Engineer: The target is a bacterial BrnT family toxin: MSAFEYDEAKSQANLEKHGISFSDAQAIWADPDALEVQARSEDEPRFLVIGMIGQKHWSAVVTYRGTITRLISVRRSRKSEVYLYES

The starting nanobody, numbered sequentially, is: QVQLQESGGGLEQPGGSLRLSCATSGVISRFARVGWYRQAPGKQRELVATFRIFGGINYADFVEGRFTISRDNAKNTVYLQMNGLRPEDTAVYYCHAEEVRRLGRPVPEYWGQGTQVTVSS

Predicted complex (target, then binder):
């Protein structure tokens, strides 16, 4: 069972800006083909999780706290990220 | 499995230059990370320089602008241009690559056999 955390105000702002709440974005983790790439490593490790919900590719920036996944932002995947996913 | 083969090591004078090459059997533009580590006798292996697929290029502080990592995607080859060599750069230099991982799976990573760089004192 995956455990998630996030700032509710940021989730609402994400919905307004990018068209998805962090609650709904958790469906990325149901994609058996989802990818994880470390996005920043020198001072604050963050990860980019790329996956599909329905016919759309989404990219989530997350951090990990033990087994808990903290959602930072979620947006539609960029072309380079879709290319990587479909490779 | 991805295979990595280093070449270009050797003996050099202080202040000299060497160019290391790492030929890969994978498509280097699709690695999550690819680059160079080094290990001197009796010391731990340490990062020298790396490409990150979305994070650009990182150099260790000790490089101090003397080394430049580059790649040739058509040849699937990564290079380390080493200028201003010092005796403390003496080490075995290893090519290292990580594939992009599937979420929840181990990172597939690979190491070359290493190439010796010796800088006379």
């Amino acid at each position: 069972m995956s455990a998630f955390e996030y700032d509710e105000a940021k989730s609402q702002a994400n919905l307004e800006k990018h068209g998805i709440s962090f609650s709904d974005a958790q469906a990325i983790w149901a994609d058996p083909d989802a990818l994880e790439v470390q996005a920043r490593s020198e001072d604050e490790p963050r990860f980019l999780v790329i996956g599909m919900i329905g016919q759309k590719h989404w990219s989530a920036v997350v951090t990990y706290r033990g087994t808990i996944t903290r959602l930072i932002s979620v947006r539609r995947s960029r072309k380079s990220e879709v290319y990587l996913y479909e490779s | 499995q991805v295979q990595l083969q280093e070449s270009g090591g050797g003996l050099e004078q202080p202040g000299g230059s060497l160019r290391l090459s790492c030929a890969t059997s994978g498509v280097i533009s699709r690695f999550a990370r690819v680059g160079w580590y080094r290990q001197a006798p009796g010391k731990q292996r340490e990062l020298v320089a790396t490409f990150r697929i979305f994070g650009g290029i990182n150099y260790a502080d000790f490089v101090e602008g003397r080394f430049t990592i580059s790649r040739d995607n058509a040849k699937n080859t990564v290079y380390l241009q080493m200028n201003g060599l010092r005796p403390e750069d003496t080490a075995v230099y290893y090519c290292h690559a990580e594939e992009v991982r599937r979420l929840g799976r181990p990172v597939p990573e690979y190491w070359g056999q290493g190439t010796q760089v010796t800088v006379s004192s």

Analyst: All structures and effects here come from comparing computed models, not from measurement.

Engineer: How is binding affected by p.Arg52Lys, p.Asn58Asp and p.Leu103Pro in the binder?

Analyst: Very negatively, in the prediction. In CDR3, Leu103 lies against the target's Trp29, Ala34, Glu36 and Val49 and hydrogen-bonds to Ala34, backbone to backbone. Proline could disrupt this, but the mutant has no reliable pose to confirm that.

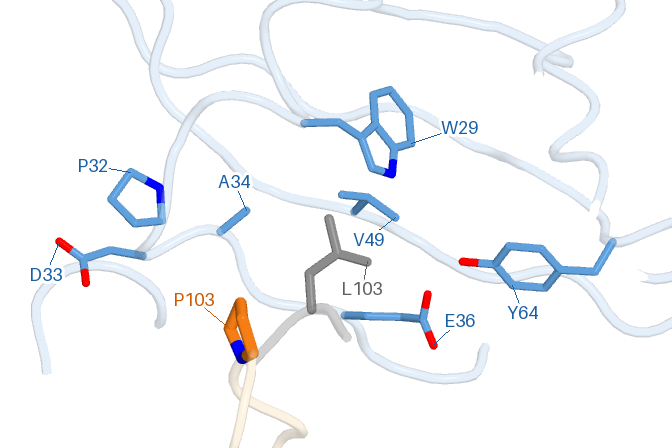
The p.Leu103Pro site, with the old side chain gray, the new one orange, and target residues including Trp29 and Ala34 blue. Here and below, any dashes link polar atoms that lie close in one sampled model; the text follows the consensus of the predictions, so the two can differ.

Engineer: Rank p.Arg52His plus p.Leu103Pro against the parent, still the starting design.

Analyst: The parent is predicted to bind more strongly. His52 gains a hydrogen bond to the target's Gln38 backbone, but Pro103 loses target Trp29, Val49 and the Ala34 bond. Proline's lack of an amide hydrogen may contribute.

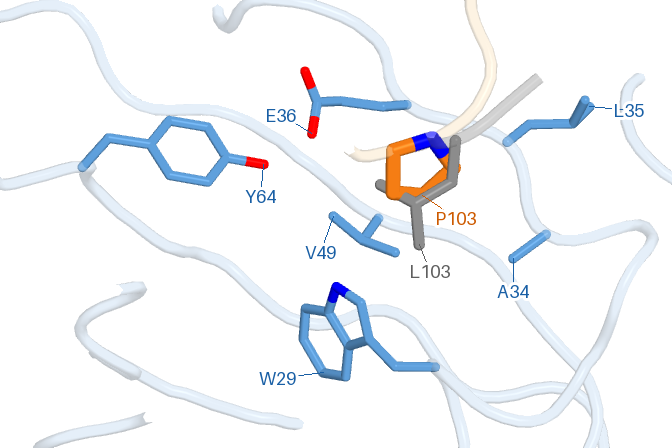
Mutation p.Leu103Pro beside target Ala34, Leu35 and Glu36.

Engineer: Up, down or flat: binding after p.Ala32Ile and p.Arg33Ala?

Analyst: Down, as modelled. Ile32 reaches target Val37, but binder Ile53 loses target Leu84. Position 33 has no steady contact either way, so the cause is unclear.

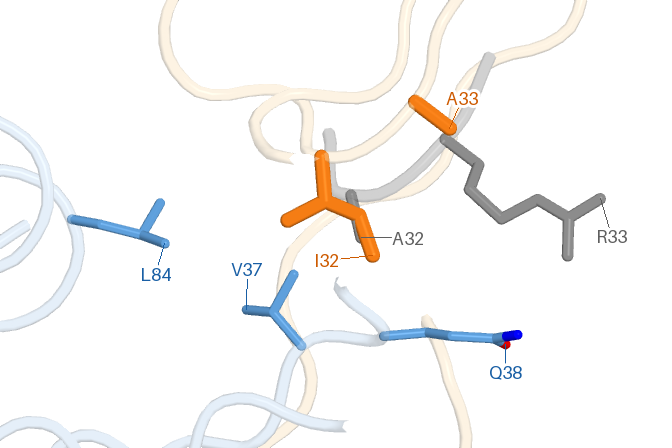
Mutations p.Ala32Ile and p.Arg33Ala near target Val37, Gln38 and Leu84.

Engineer: Would p.Arg52Tyr with p.Val107Thr mature affinity?

Analyst: Yes, by prediction, and this becomes the parent. Arg52 only grazes the target, whereas Tyr52 rests against its Gln38, Ala39 and Arg40. Binder Ala32 and Arg33 also engage target Val37 and Gln38, though Arg30 loses packing. Thr107 makes no steady contact, so the aromatic ring is the likelier contributor.

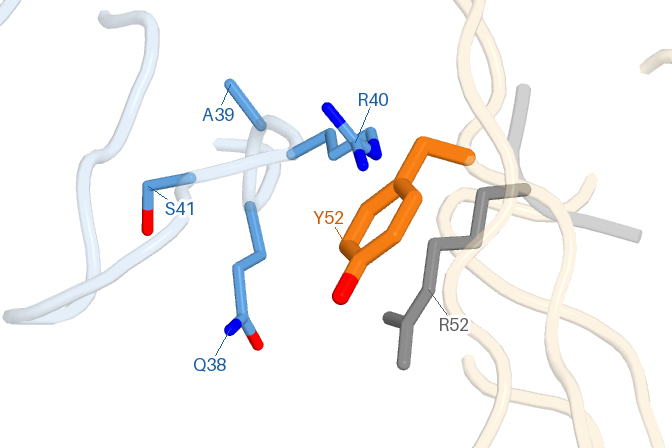
Mutation p.Arg52Tyr beside target Gln38, Ala39 and Arg40.

Engineer: Were the binder to carry p.Arg30His and p.Arg101Ile, how would it fare?

Analyst: Likely far worse, with no dependable pose predicted. Arg30 is now peripheral, but Arg101 holds target Glu36 through a salt bridge and a backbone hydrogen bond. Removing that charge plausibly hurts.

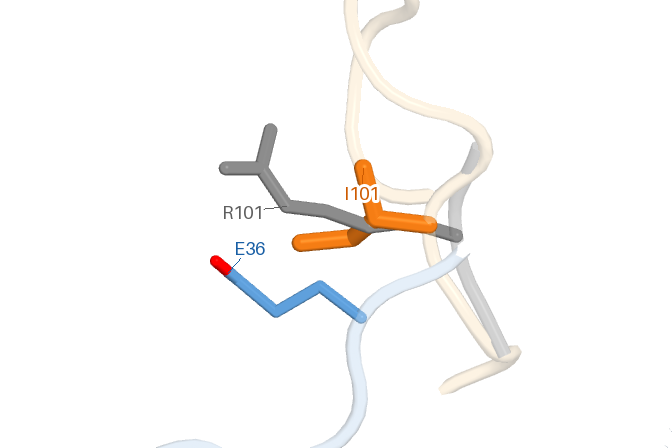
Mutation p.Arg101Ile beside target Glu36.

Engineer: How do p.Asn58Thr and p.Arg102Lys affect binding?

Analyst: Positively, the models suggest, and both are kept. Position 58 still just brushes target Arg40. Lys102 retains the salt bridge to target Asp33 but drops arginine's hydrogen bond to Pro32. These contacts don't explain the gain.

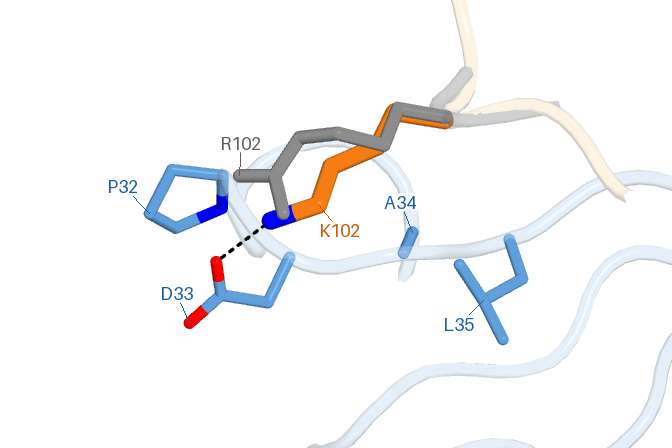
Mutation p.Arg102Lys near target Pro32 and Asp33.

Engineer: Which binds more strongly, the parent or a mutant with p.Ile53Leu, p.Gly55Trp and p.Glu98Ile?

Analyst: The mutant is predicted stronger and becomes the parent. Where glycine hardly reaches the target, Trp55 covers its Val37, Ala39, Arg40 and Leu48, with a backbone hydrogen bond to Arg40. Leu53 keeps isoleucine's partners, and Ile98 only skims target Gln38. The added burial probably outweighs packing lost by binder Tyr52 and Phe54.

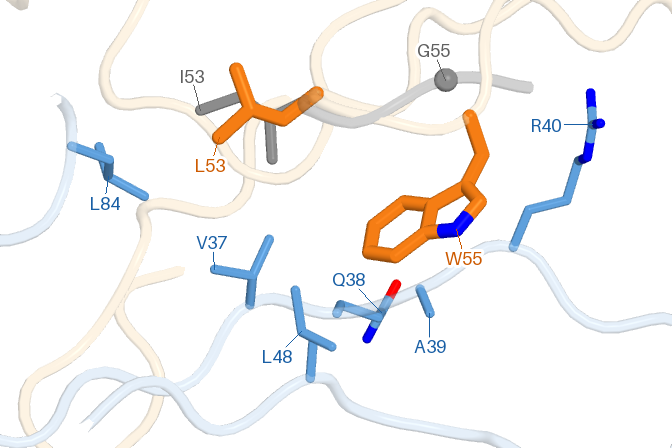
Mutations p.Gly55Trp and p.Ile53Leu among target Val37, Arg40, Leu48 and Leu84.

Engineer: Is binding up, down or flat after p.Ser29Tyr and p.Gly56Glu?

Analyst: Sharply down, as computed. Both positions stay marginal, yet binder Arg33 loses target Gln38, and Tyr52 loses target Arg40. Replacing the flexible glycine may distort CDR2.

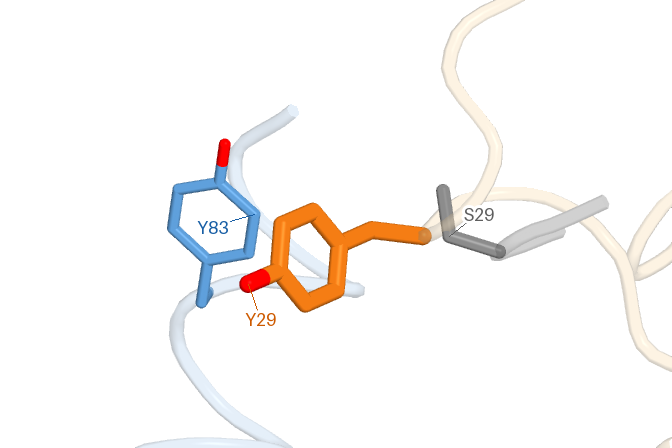
Mutation p.Ser29Tyr near target Tyr83.

Engineer: Would p.Leu53Trp with p.Val100Trp count as affinity-maturing?

Analyst: No, predicted affinity erodes severely. The parent's Leu53 and Val100 both meet target Val37 and Leu84. Two tryptophans may overcrowd that shared patch, although no trustworthy pose emerges to show it.

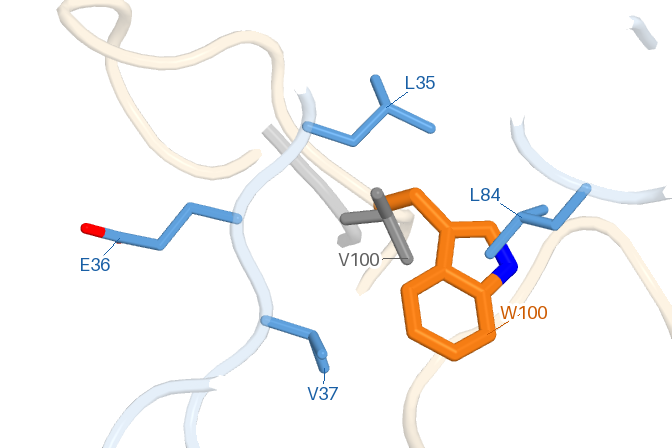
Mutation p.Val100Trp beside target Leu35, Val37 and Leu84.

Engineer: How would a binder carrying p.Trp55Gly, p.Thr58Asn and p.Thr107Ile fare?

Analyst: Far worse than the parent, the models indicate. Gly55 gives up all of tryptophan's contacts, and a new backbone bond from binder Ile57 to target Arg40 apparently cannot compensate. Positions 58 and 107 have little contact to lose, which points toward the missing ring.

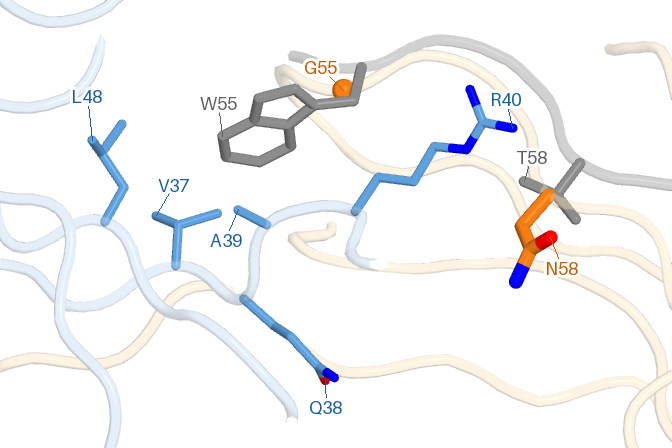
Mutations p.Trp55Gly and p.Thr58Asn near target Val37, Arg40 and Leu48.

Engineer: What happens to binding with p.Trp55Gly and p.Leu103Ala?

Analyst: It is predicted to suffer greatly. The tryptophan packing disappears again, and Ala103 keeps the backbone bond to target Ala34 but no longer reaches Trp29, Glu36 or Val49. Both mutations strip hydrophobic surface, and their shares can't be separated.

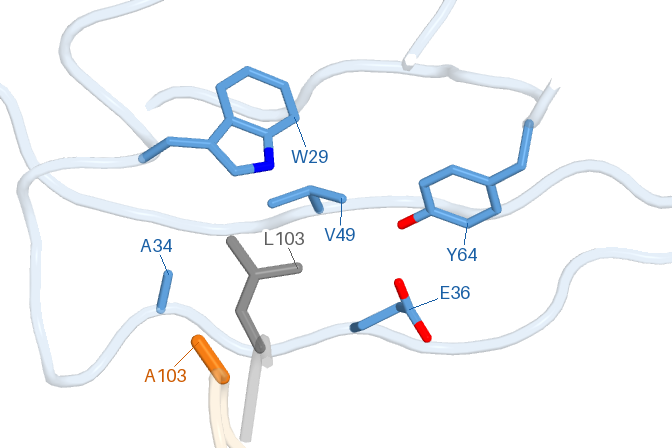
Mutation p.Leu103Ala beside target Trp29, Ala34 and Val49.

Engineer: Rank a mutant with p.Ala32Asp, p.Phe54Tyr and p.Leu103Met against the parent.

Analyst: The parent's modelled binding is much stronger. Met103 preserves leucine's contacts and Asp32 adds a hydrogen bond to target Gln38, but Tyr54 loses target Ser80 and Leu84, and neighbouring Trp55 loosens. The added hydroxyl may suit this largely nonpolar site poorly.

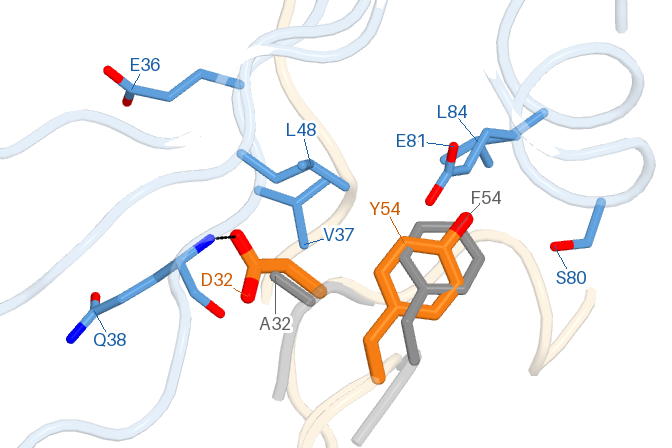
Mutations p.Phe54Tyr and p.Ala32Asp near target Gln38, Ser80 and Leu84.

Engineer: Up, down or flat with p.Ala32Phe, p.Arg33Asn and p.Phe54Tyr?

Analyst: Far down, by prediction. Phe32 finds no new partners, Asn33 loses target Gln38, and Tyr54 keeps only target Val37. Binder Tyr52 and Trp55 also shed contacts, so the extra bulk may displace CDR2.

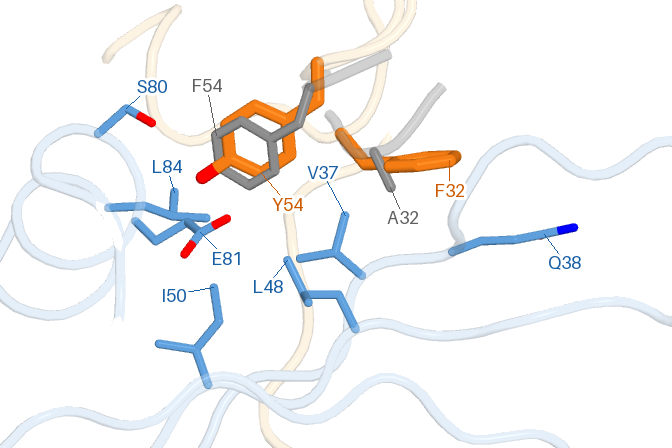
Mutations p.Phe54Tyr and p.Ala32Phe near target Val37, Gln38 and Leu48.

Engineer: Do p.Arg30Tyr and p.Tyr52Asn mature affinity?

Analyst: No, computed affinity falls steeply. Tyr30 lacks arginine's hydrogen bond to target Ser87, and Asn52 leaves target Ala39 and Arg40. The binder's Ala32 and Arg33 contacts that arrive with Tyr52 vanish too, suggesting that its ring supports CDR1.

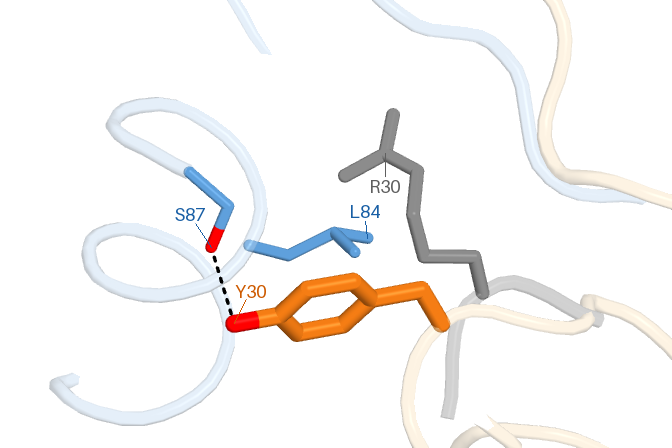
Mutation p.Arg30Tyr near target Leu84 and Ser87.

Engineer: Were the binder to carry p.Leu103Phe and p.Pro108Tyr, how would it compare?

Analyst: It is expected to bind better, and becomes the parent. Phe103 keeps target Trp29, Val49 and the Ala34 bond, though not Glu36. Binder Lys102 trades its salt bridge for packing against target Leu35, while Tyr108 makes no steady contact. An aromatic ring may fit better beside Trp29, but that effect isn't isolated.

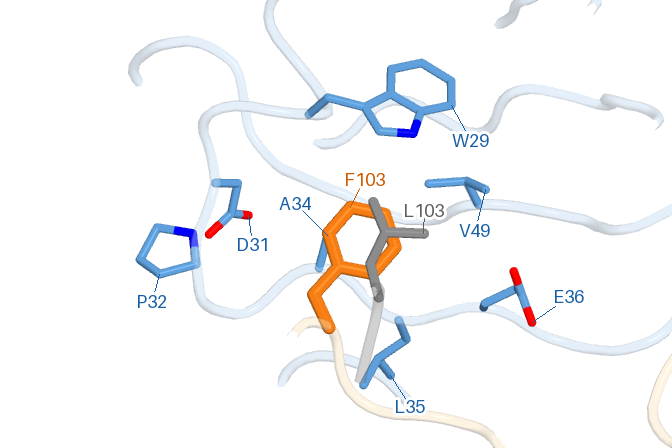
Mutation p.Leu103Phe beside target Trp29, Ala34 and Val49.

Engineer: How is binding affected by p.Phe54Tyr, p.Thr58Val and p.Thr107Val?

Analyst: Very negatively, as modelled. Tyr54 hydrogen-bonds to the target's Ser80 backbone and Val58 meets its Arg40, but binder Arg33 loses target Gln38 and Leu53 loses target Leu84. Accommodating the hydroxyl may cost more than its bond returns.

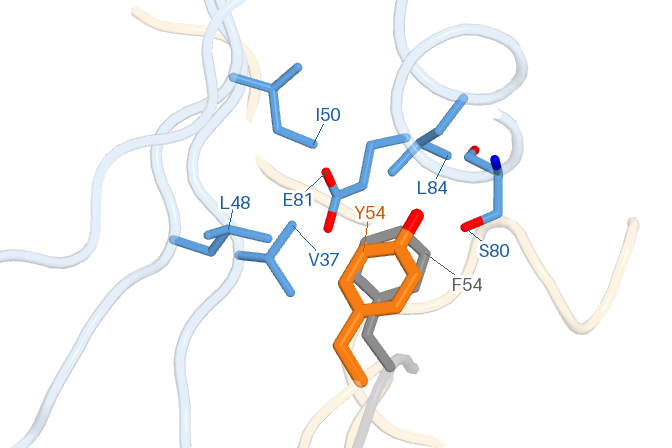
Mutation p.Phe54Tyr among target Val37, Ser80, Glu81 and Leu84.

Engineer: Which ranks higher, the parent or p.Val100Tyr with p.Lys102Asn?

Analyst: The parent, by a wide predicted margin. Tyr100 touches the same residues as valine, Asn102 loosens from target Leu35, and binder Arg33 loses packing with target Gln38. Crowding or lost charge could matter, but the contacts don't settle it.

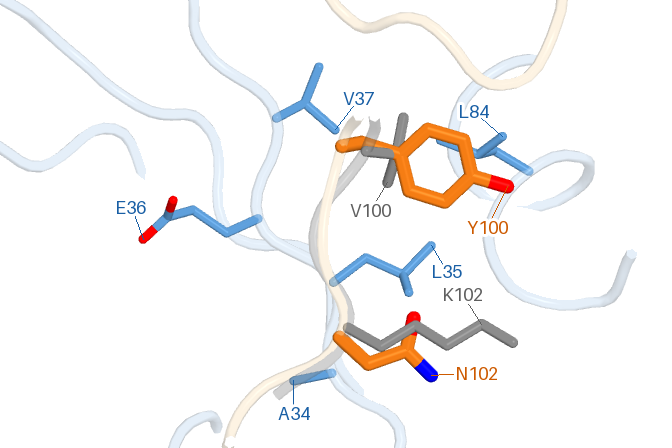
Mutations p.Val100Tyr and p.Lys102Asn near target Leu35, Val37 and Leu84.

Engineer: Up, down or flat after p.Leu53Ile and p.Phe54Gly?

Analyst: Steeply down in the prediction, with no credible pose. Earlier parents accommodate Ile53, so suspicion falls on removing the Phe54 ring, which spans target Val37, Leu48, Ser80, Glu81 and Leu84.

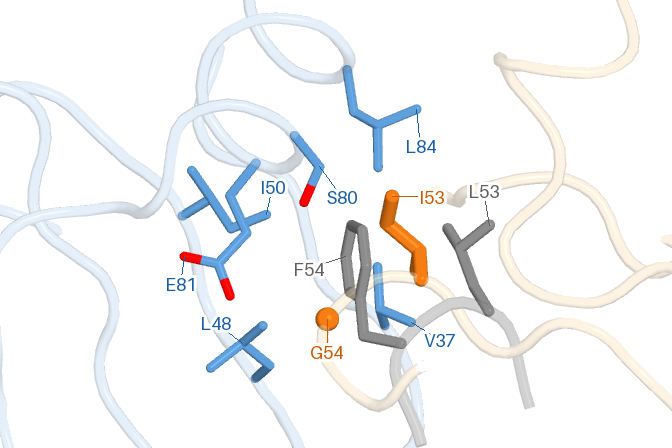
Mutations p.Phe54Gly and p.Leu53Ile near target Val37, Leu48 and Leu84.

Engineer: Which design is best overall?

Analyst: The one carrying p.Arg52Tyr, p.Ile53Leu, p.Gly55Trp, p.Asn58Thr, p.Glu98Ile, p.Arg102Lys, p.Leu103Phe, p.Val107Thr and p.Pro108Tyr. It is predicted to bind far better than the start, with a confidently modelled interface.

Its sequence is: QVQLQESGGGLEQPGGSLRLSCATSGVISRFARVGWYRQAPGKQRELVATFYLFWGITYADFVEGRFTISRDNAKNTVYLQMNGLRPEDTAVYYCHAIEVRKFGRPTYEYWGQGTQVTVSS

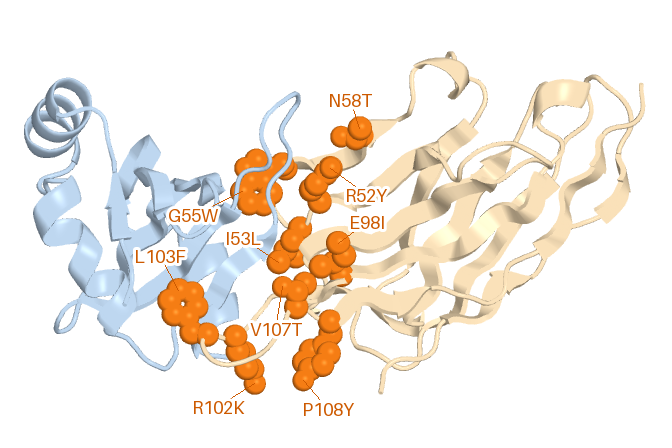
The final complex, with the target pale blue, the binder pale orange and side chains that differ from the start as orange spheres.

Engineer: What does this target want from a binder?

Analyst: The predictions favor hydrophobic coverage of its Val37, Leu48 and Leu84, using binder Phe54 and Trp55 alongside modest aliphatic side chains at 53 and 100. They also favor Tyr52 against target Ala39 and Arg40, a small residue at 32, and Arg33 bonding to target Gln38. In CDR3, they favor Arg101 paired with target Glu36, a large hydrophobe such as Phe103 against target Trp29 and Val49, and intact backbone bonds from both positions.

They disfavor proline at 103, bulky aromatics at 53 or 100, tyrosine at 54, glutamate at 56, and shrinking 52, 54, 55 or 103. Each warning is an inference, because every mutant combines several mutations.